The target is a di-trans,poly-cis-decaprenylcistransferase-like protein from Leptospira.

Target sequence: MNYGSRDELLRAAQELFLERKRSKVALEKPLKEKEFEKFLYTSILPPVDLLIRTAGEQRLSNFLLWQSAYAELYFTDTLWPEFDKNSLVDSLKWYETRTRKFGGLTNG

Starting binder: QNFFNWPFPGSGSVYLRASDGEIEFEEDEPIPESFIEYLRELLEKLKDVLGKNVEIYAQRLKDGEYATLIRSSSGRHYLLLFRQ

Co-folded model of the target and the binder:
Amino acid sequence: MNYGSRDELLRAAQELFLERKRSKVALEKPLKEKEFEKFLYTSILPPVDLLIRTAGEQRLSNFLLWQSAYAELYFTDTLWPEFDKNSLVDSLKWYETRTRKFGGLTNG
Amino acid sequence: QNFFNWPFPGSGSVYLRASDGEIEFEEDEPIPESFIEYLRELLEKLKDVLGKNVEIYAQRLKDGEYATLIRSSSGRHYLLLFRQ
Repeated sequence: MNYGSRDELLRAAQELFLERKRSKVALEKPLKEKEFEKFLYTSILPPVDLLIRTAGEQRLSNFLLWQSAYAELYFTDTLWPEFDKNSLVDSLKWYETRTRKFGGLTNG
Repeated sequence: QNFFNWPFPGSGSVYLRASDGEIEFEEDEPIPESFIEYLRELLEKLKDVLGKNVEIYAQRLKDGEYATLIRSSSGRHYLLLFRQ
């Protein structure tokens, strides 16, 4: 079975509910992001910082939807064999510049 | 202990770690040699930009896409979605 983010989220919600039942936590208690994130496959990893999509596609392909909620998005028409390592390095340098720009006053 | 923890279900996965030149593979599904070689070259370049402890996870998706998660030495994560 291949990974699908929507299935991951549904599974995490079910597991959270089952854990609350086992631990006798009130089911009506509001959910918190950190509590929910414990049940994701990536629970020990930080969120995605930069998403790069090649081949002219502008979609997430049902991959890491929750984890990418605040990611910077970089789209290119280049196919993966032609998206060389210099292209990738340039996109990462671009990302680092954006992070410094937005890490303070520019978002304010 | 394995430096990579690849938690995703599915086929066609590979793990690469650059910190000491070690490259590890999971053998459950083939990923094309051309893509693996591309990831090795990328890893060499990423050490200069992202630091010595760069990790790469890659998995083939069912519709001909590749999902590649890169973790920098500072712990930042970059997701690359490649389509042929």

All structures and binding outcomes here are computed predictions, with no measured affinities behind them.

Should L79D+F82N be a priority when choosing binders to make? No, predicted binding falls. In the starting design, binder Leu79 pairs its backbone with a target strand and rests its side chain among target Val48, Leu51, Phe63 and Leu64, while binder Phe82 lies against target Thr54 and Trp80. The variant has no reliable modelled structure. Burying aspartate among hydrophobic residues is a plausible cost, though this round cannot separate the substitutions.

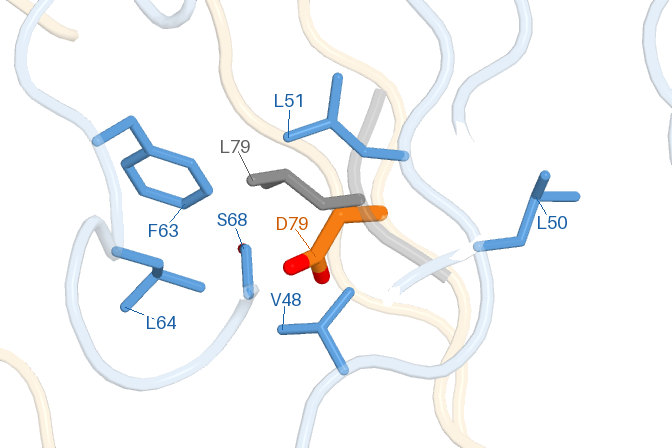
L79D near target Val48, Leu51, Phe63 and Leu64, with the old side chain gray, the new one orange and the target blue. Dashes in these pictures mark polar contacts in a single prediction; the text counts only contacts that most of the models share.

Does E65Q disrupt association with the target? No, predicted association is about the same. Binder Glu65 forms salt bridges with target Arg53 and Arg59 and a hydrogen bond with Ser61. Glutamine has only a hydrogen bond to Arg53, so the negative charge appears dispensable. The parent sequence stays.

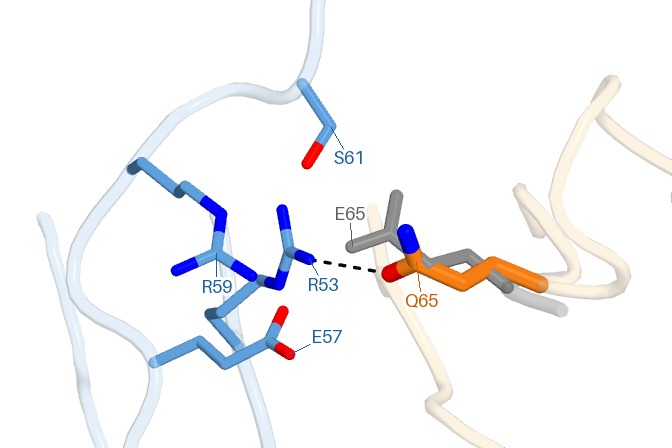
E65Q beside target Arg53, Arg59 and Ser61.

How should E41K+L80Y rank against the parent sequence? Far below it in predicted binding. Binder Glu41, on a helix, has no lasting target contact, and binder Leu80, on the pairing strand, touches target Ile52. The variant cannot be placed reliably, leaving it unclear whether the charge reversal or the larger, more polar tyrosine is responsible.

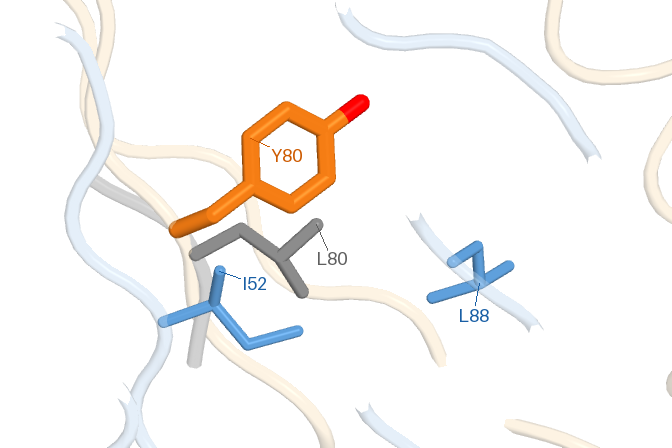
L80Y near target Ile52 and Leu88.

In which direction does F82Y push binding? Neither way to any clear degree, by prediction. Binder Tyr82 meets target Thr54 and Trp80 just as phenylalanine does. The site seems to accommodate the hydroxyl without rewarding it, and the parent sequence is kept.

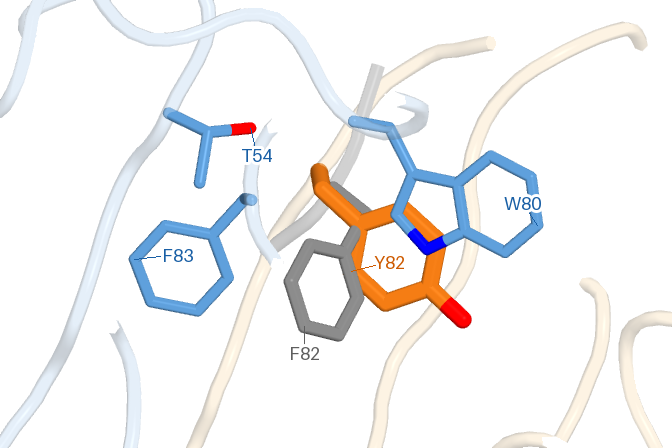
F82Y beside target Thr54, Trp80 and Phe83.

Is A67Y worth prioritizing? No, predicted binding drops sharply. Binder Ala67 sits on the strand neighbouring the pairing strand, with its methyl group against target Phe63. Tyrosine alone is enough to leave the complex without a dependable model, which suggests that there is too little room for a ring.

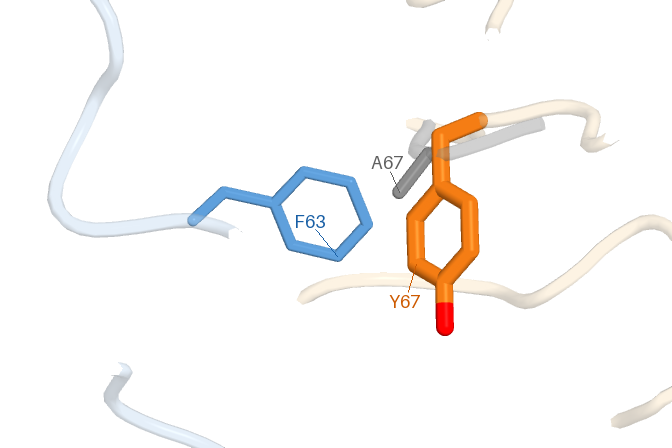
A67Y next to target Phe63.

Does R76T interfere with association? No, it is predicted to be essentially unaffected. Binder Arg76 makes a salt bridge with target Asp49 and a hydrogen bond with Tyr95. The shorter, neutral threonine still touches Asp49 but gives up those bonds, so they probably contribute little overall. The substitution is not carried forward.

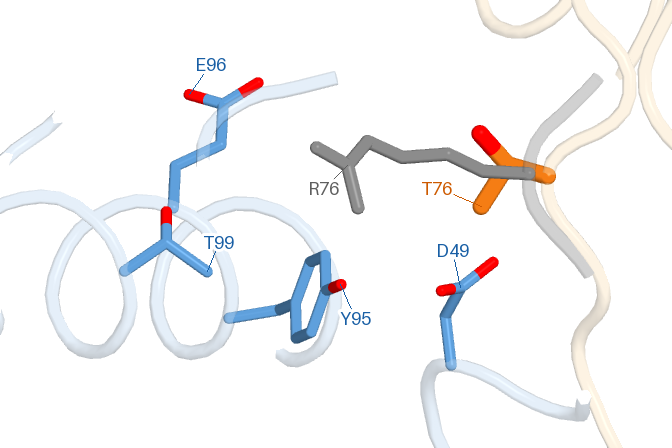
R76T near target Asp49 and Tyr95.

Where does L50P+L80F+R83Q rank against the parent sequence? Below it in predicted binding. In the parent sequence, binder Leu50 grazes target Leu92, binder Leu80 touches target Ile52, and binder Arg83 bridges to target Glu57 while lying near the like charges of Arg53 and Arg59. No trustworthy arrangement emerges for the variant. Proline could distort the helix at position 50, but the other substitutions may contribute.

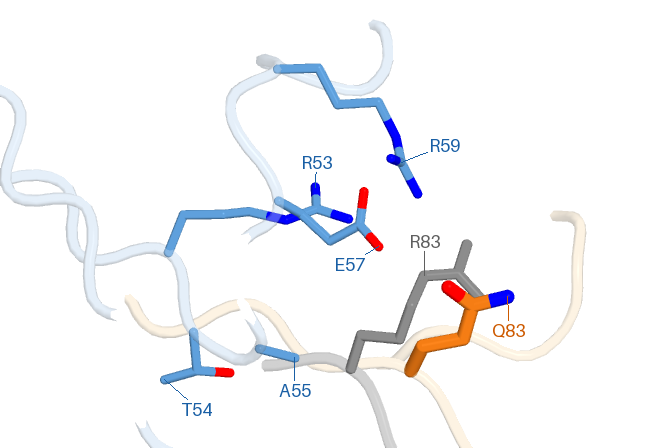
R83Q among target Arg53, Glu57 and Arg59.

Which way does L80W+L81V move binding? It stays roughly put in the prediction. Binder Trp80 reaches beyond leucine's partner, target Ile52, to target Trp80, Phe83 and Leu88, so a large ring can fit here. Binder Val81 keeps contact with target Arg53 and pairing with Ile52, but loses leucine's contacts with Leu51 and Leu60 and its backbone bonds to Thr54. Gain and loss may cancel, and the parent sequence stands.

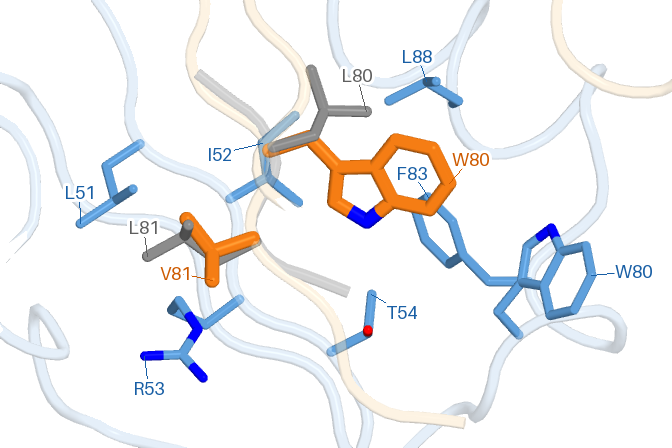
L80W+L81V among target Leu51, Ile52, Arg53, Thr54, Trp80, Phe83 and Leu88.

Should L42Y+L79I be made a priority? No, predicted binding declines. Binder Leu42 only brushes target Leu88 from the helix, whereas binder Leu79 fills the hydrophobic patch around target Val48, Leu51, Phe63 and Leu64. The variant's placement is uncertain. Isoleucine preserves hydrophobicity but branches nearer the backbone, so either its shape or the added bulk at position 42 could be the difficulty.

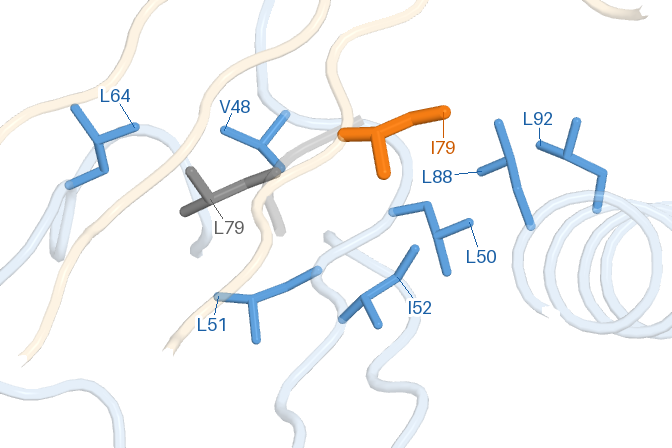
L79I near target Val48, Leu51 and Leu64.

Does Q84E disrupt association? No, predicted association improves, and this variant becomes the parent sequence. The binder's last residue touches target Trp80 as either glutamine or glutamate, with no new salt bridge. Far away, binder Phe3 and Trp6 gain contacts with target Leu45 and Thr42, while binder Phe8 and Gly10 lose some of theirs. The local contacts do not explain the gain.

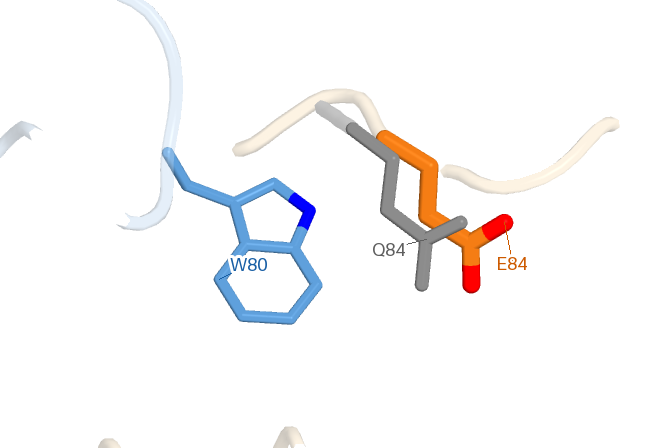
Q84E beside target Trp80.

How does E65W+R76Y compare with the parent sequence? It ranks far lower in predicted binding. The substitutions remove the salt bridges from binder Glu65 to target Arg53 and Arg59 and from binder Arg76 to target Asp49, and no credible complex results. Since each charge was removed earlier at little cost, bulky rings in these polar sites are a reasonable suspect, although losing the charges together could also matter.

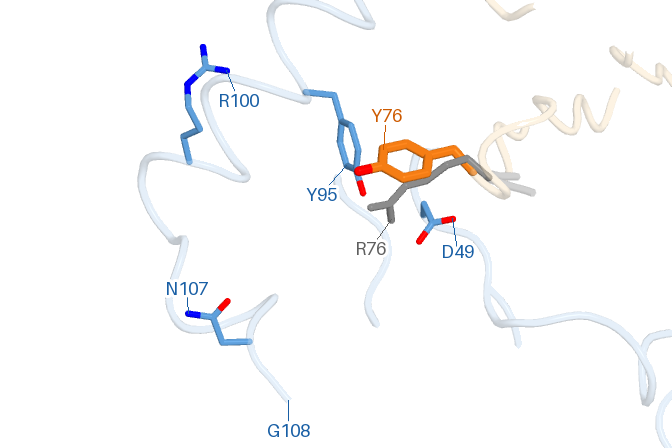
R76Y near target Asp49, Tyr95 and Arg100.

In which direction does F8I+S11T shift binding? Predicted binding holds about steady. In the binder's N-terminal loop, Phe8 touches target Tyr41, whereas Ile8 touches target Tyr3. Binder Ser11 hydrogen-bonds to target Asn2, which Thr11 merely skims. These loop contacts appear exchangeable, and the parent sequence is retained.

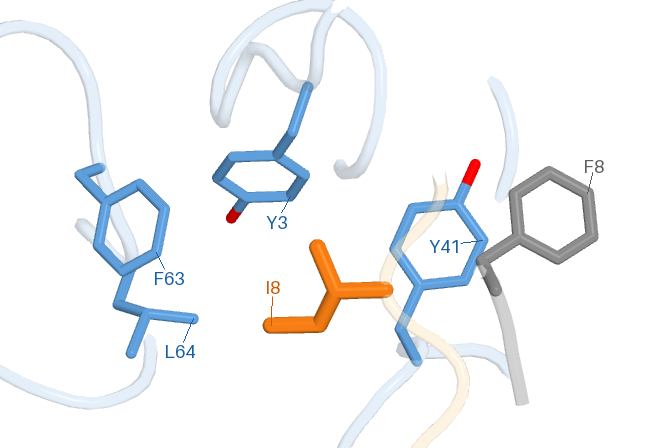
F8I near target Tyr3 and Tyr41.

Does G12P+F35L deserve priority? No, predicted binding weakens. Binder position 12 has no persistent target contact before or after, and binder Leu35 still meets target Trp80 as Phe35 does. The loop contacts rearrange, however, and binder Leu46 loses target Leu88. Proline may constrain the loop unfavorably, or leucine may cover the tryptophan less well than a ring.

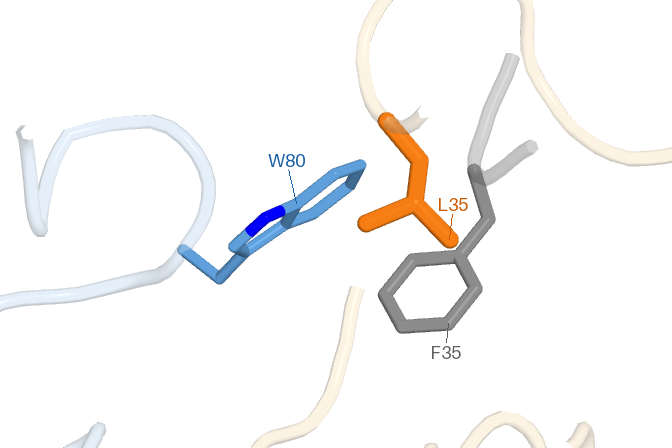
F35L beside target Trp80.

Does S11P+S13F+E41R hinder association? No, predicted association is greatly strengthened, making this the new parent sequence. Binder Pro11 gives up serine's hydrogen bond to target Asn2 and only lightly touches the target's N-terminus. Binder Phe13 reaches target Tyr3, Thr42 and Phe63, where serine had no stable contact. Binder Arg41, unlike glutamate, lies against target Trp80, as binder Leu42 and Lys45 now do, while Phe35 leaves it. Better coverage of these aromatic target residues is a plausible explanation, but no substitution can be credited alone.

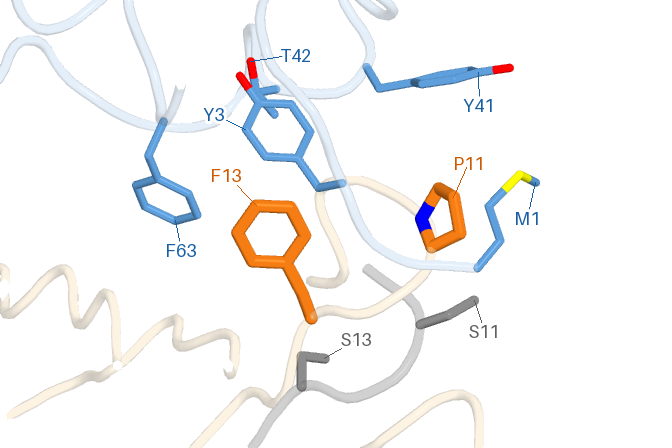
S11P+S13F near target Met1, Tyr3, Thr42 and Phe63, with the old binder laid onto the new pose.

How should Y38W+D48Q be ranked against the parent sequence? Beneath it in predicted binding. On the binder helix, position 38 contacts target Trp80 with either ring. Binder Asp48 forms a salt bridge with target Lys85, which Gln48 replaces with a neutral hydrogen bond and side-chain contact. The lost charge pairing may account for the decline, though a poorer fit of tryptophan remains possible.

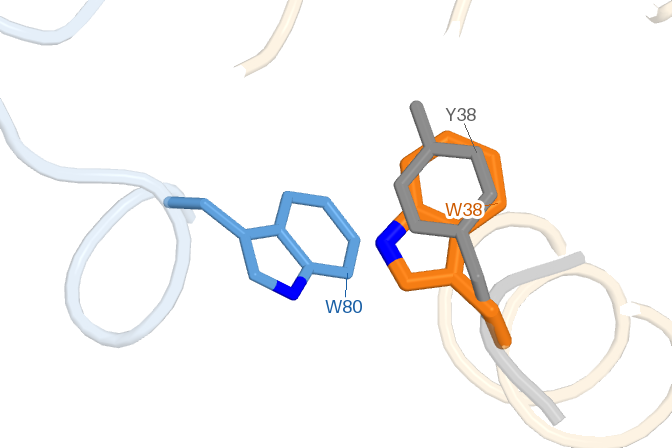
Y38W beside target Trp80.

Which way does G12L+L61H+E84W push binding? Steeply downward, according to the prediction. Binder position 12 remains without a steady partner, and binder Trp84 makes fuller contact with target Trp80 than glutamate does. Binder His61 still touches target Phe63 but is more polar than leucine, and binder Phe13 loses both Phe63 and Tyr3. The hydrophobic cluster around Phe63 may be disturbed, whether by histidine or by removal of the flexible glycine next to Phe13.

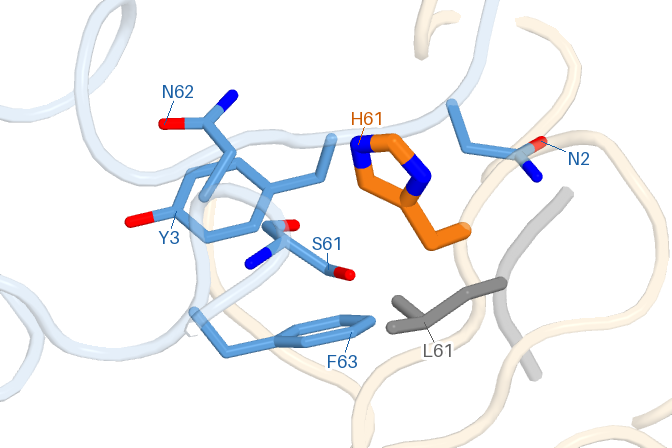
L61H near target Tyr3, Ser61 and Phe63.

Should K62E+F82N be prioritized? Yes, predicted binding rises, and the variant becomes the parent sequence. Binder Glu62 just reaches target Asn2, where lysine had no regular contact. Binder Asn82 keeps phenylalanine's contacts with target Thr54 and Trp80 but not Phe83, and binder Leu80 now also meets target Trp80. These changes do not clearly explain the improvement. They do show that position 82 can do without a ring, which points toward L79D as the problem in the first round, although the background differs.

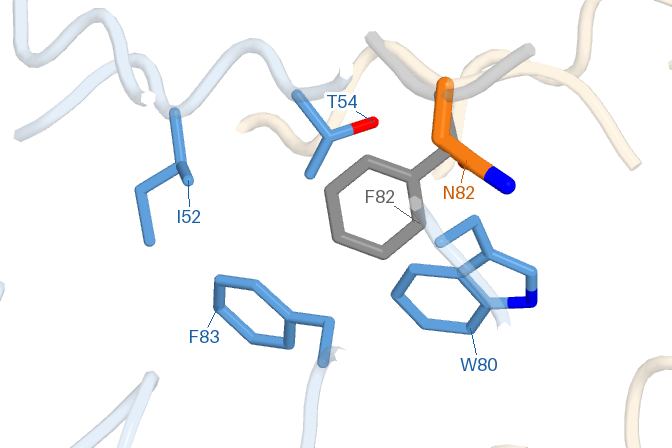
F82N among target Thr54, Trp80 and Phe83.

Does L61Q+H77R disrupt association? Yes, predicted association weakens, so the parent sequence stays. Binder Arg77 preserves histidine's backbone pairing with target Asp49 and Leu50, and adds a salt bridge to Asp49 and a hydrogen bond to the backbone of Pro47. Binder Gln61 touches target Phe63 as leucine does, but binder Phe13 again loses that ring. The recurrence suggests that a polar residue at position 61 unsettles the cluster, though neither round isolates it.

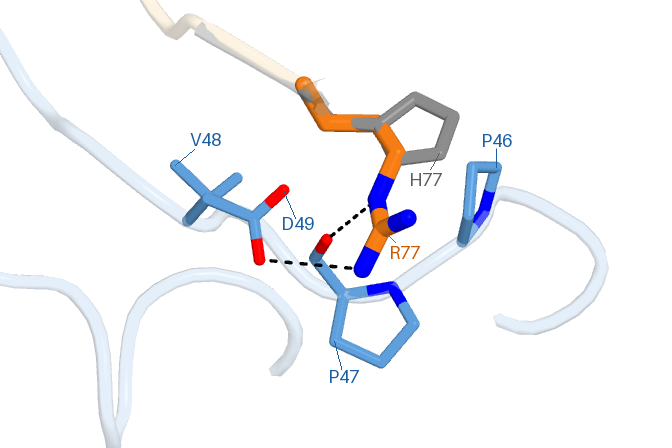
H77R near target Pro46, Pro47 and Asp49.

The best design overall carries S11P+S13F+E41R+K62E+F82N+Q84E. Its predicted binding is far better than that of the starting design, and its interface is modelled with confidence.

Final binder: QNFFNWPFPGPGFVYLRASDGEIEFEEDEPIPESFIEYLRRLLEKLKDVLGKNVEIYAQRLEDGEYATLIRSSSGRHYLLLNRE

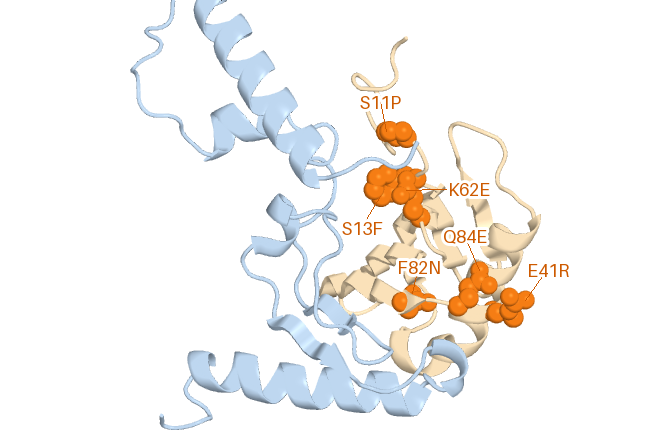
The final complex, with the target pale blue, the binder pale orange and side chains that differ from the start shown as orange spheres.

Against this target, the predictions favor a binder strand whose His77, Leu79 and Leu81 pair through their backbones with the target stretch from Asp49 to Thr54, with leucine at position 79 filling the adjacent hydrophobic patch. Around target Phe63 they favor an aromatic residue at binder position 13, a nonpolar one at 61 and a small one at 67. On the other side of the strand, binder Tyr38, Leu42, Lys45 and Leu80 cover target Trp80, binder Leu46, Val49 and Leu50 supply hydrophobic contact with target Leu88, and binder Asp48 offers a negative charge to target Lys85.

Binder positions 65 and 76 accept modest neutral polar residues, position 82 can be aromatic or small and polar, and glutamate is preferred to glutamine at 84. The clearest thing to avoid is a large ring at position 67. With less certainty, since they were tried only in combinations, the predictions also discourage charge or altered branching at 79, polar residues at 61, proline at 50, replacing Gly12, and bulky aromatics at 65 and 76 together.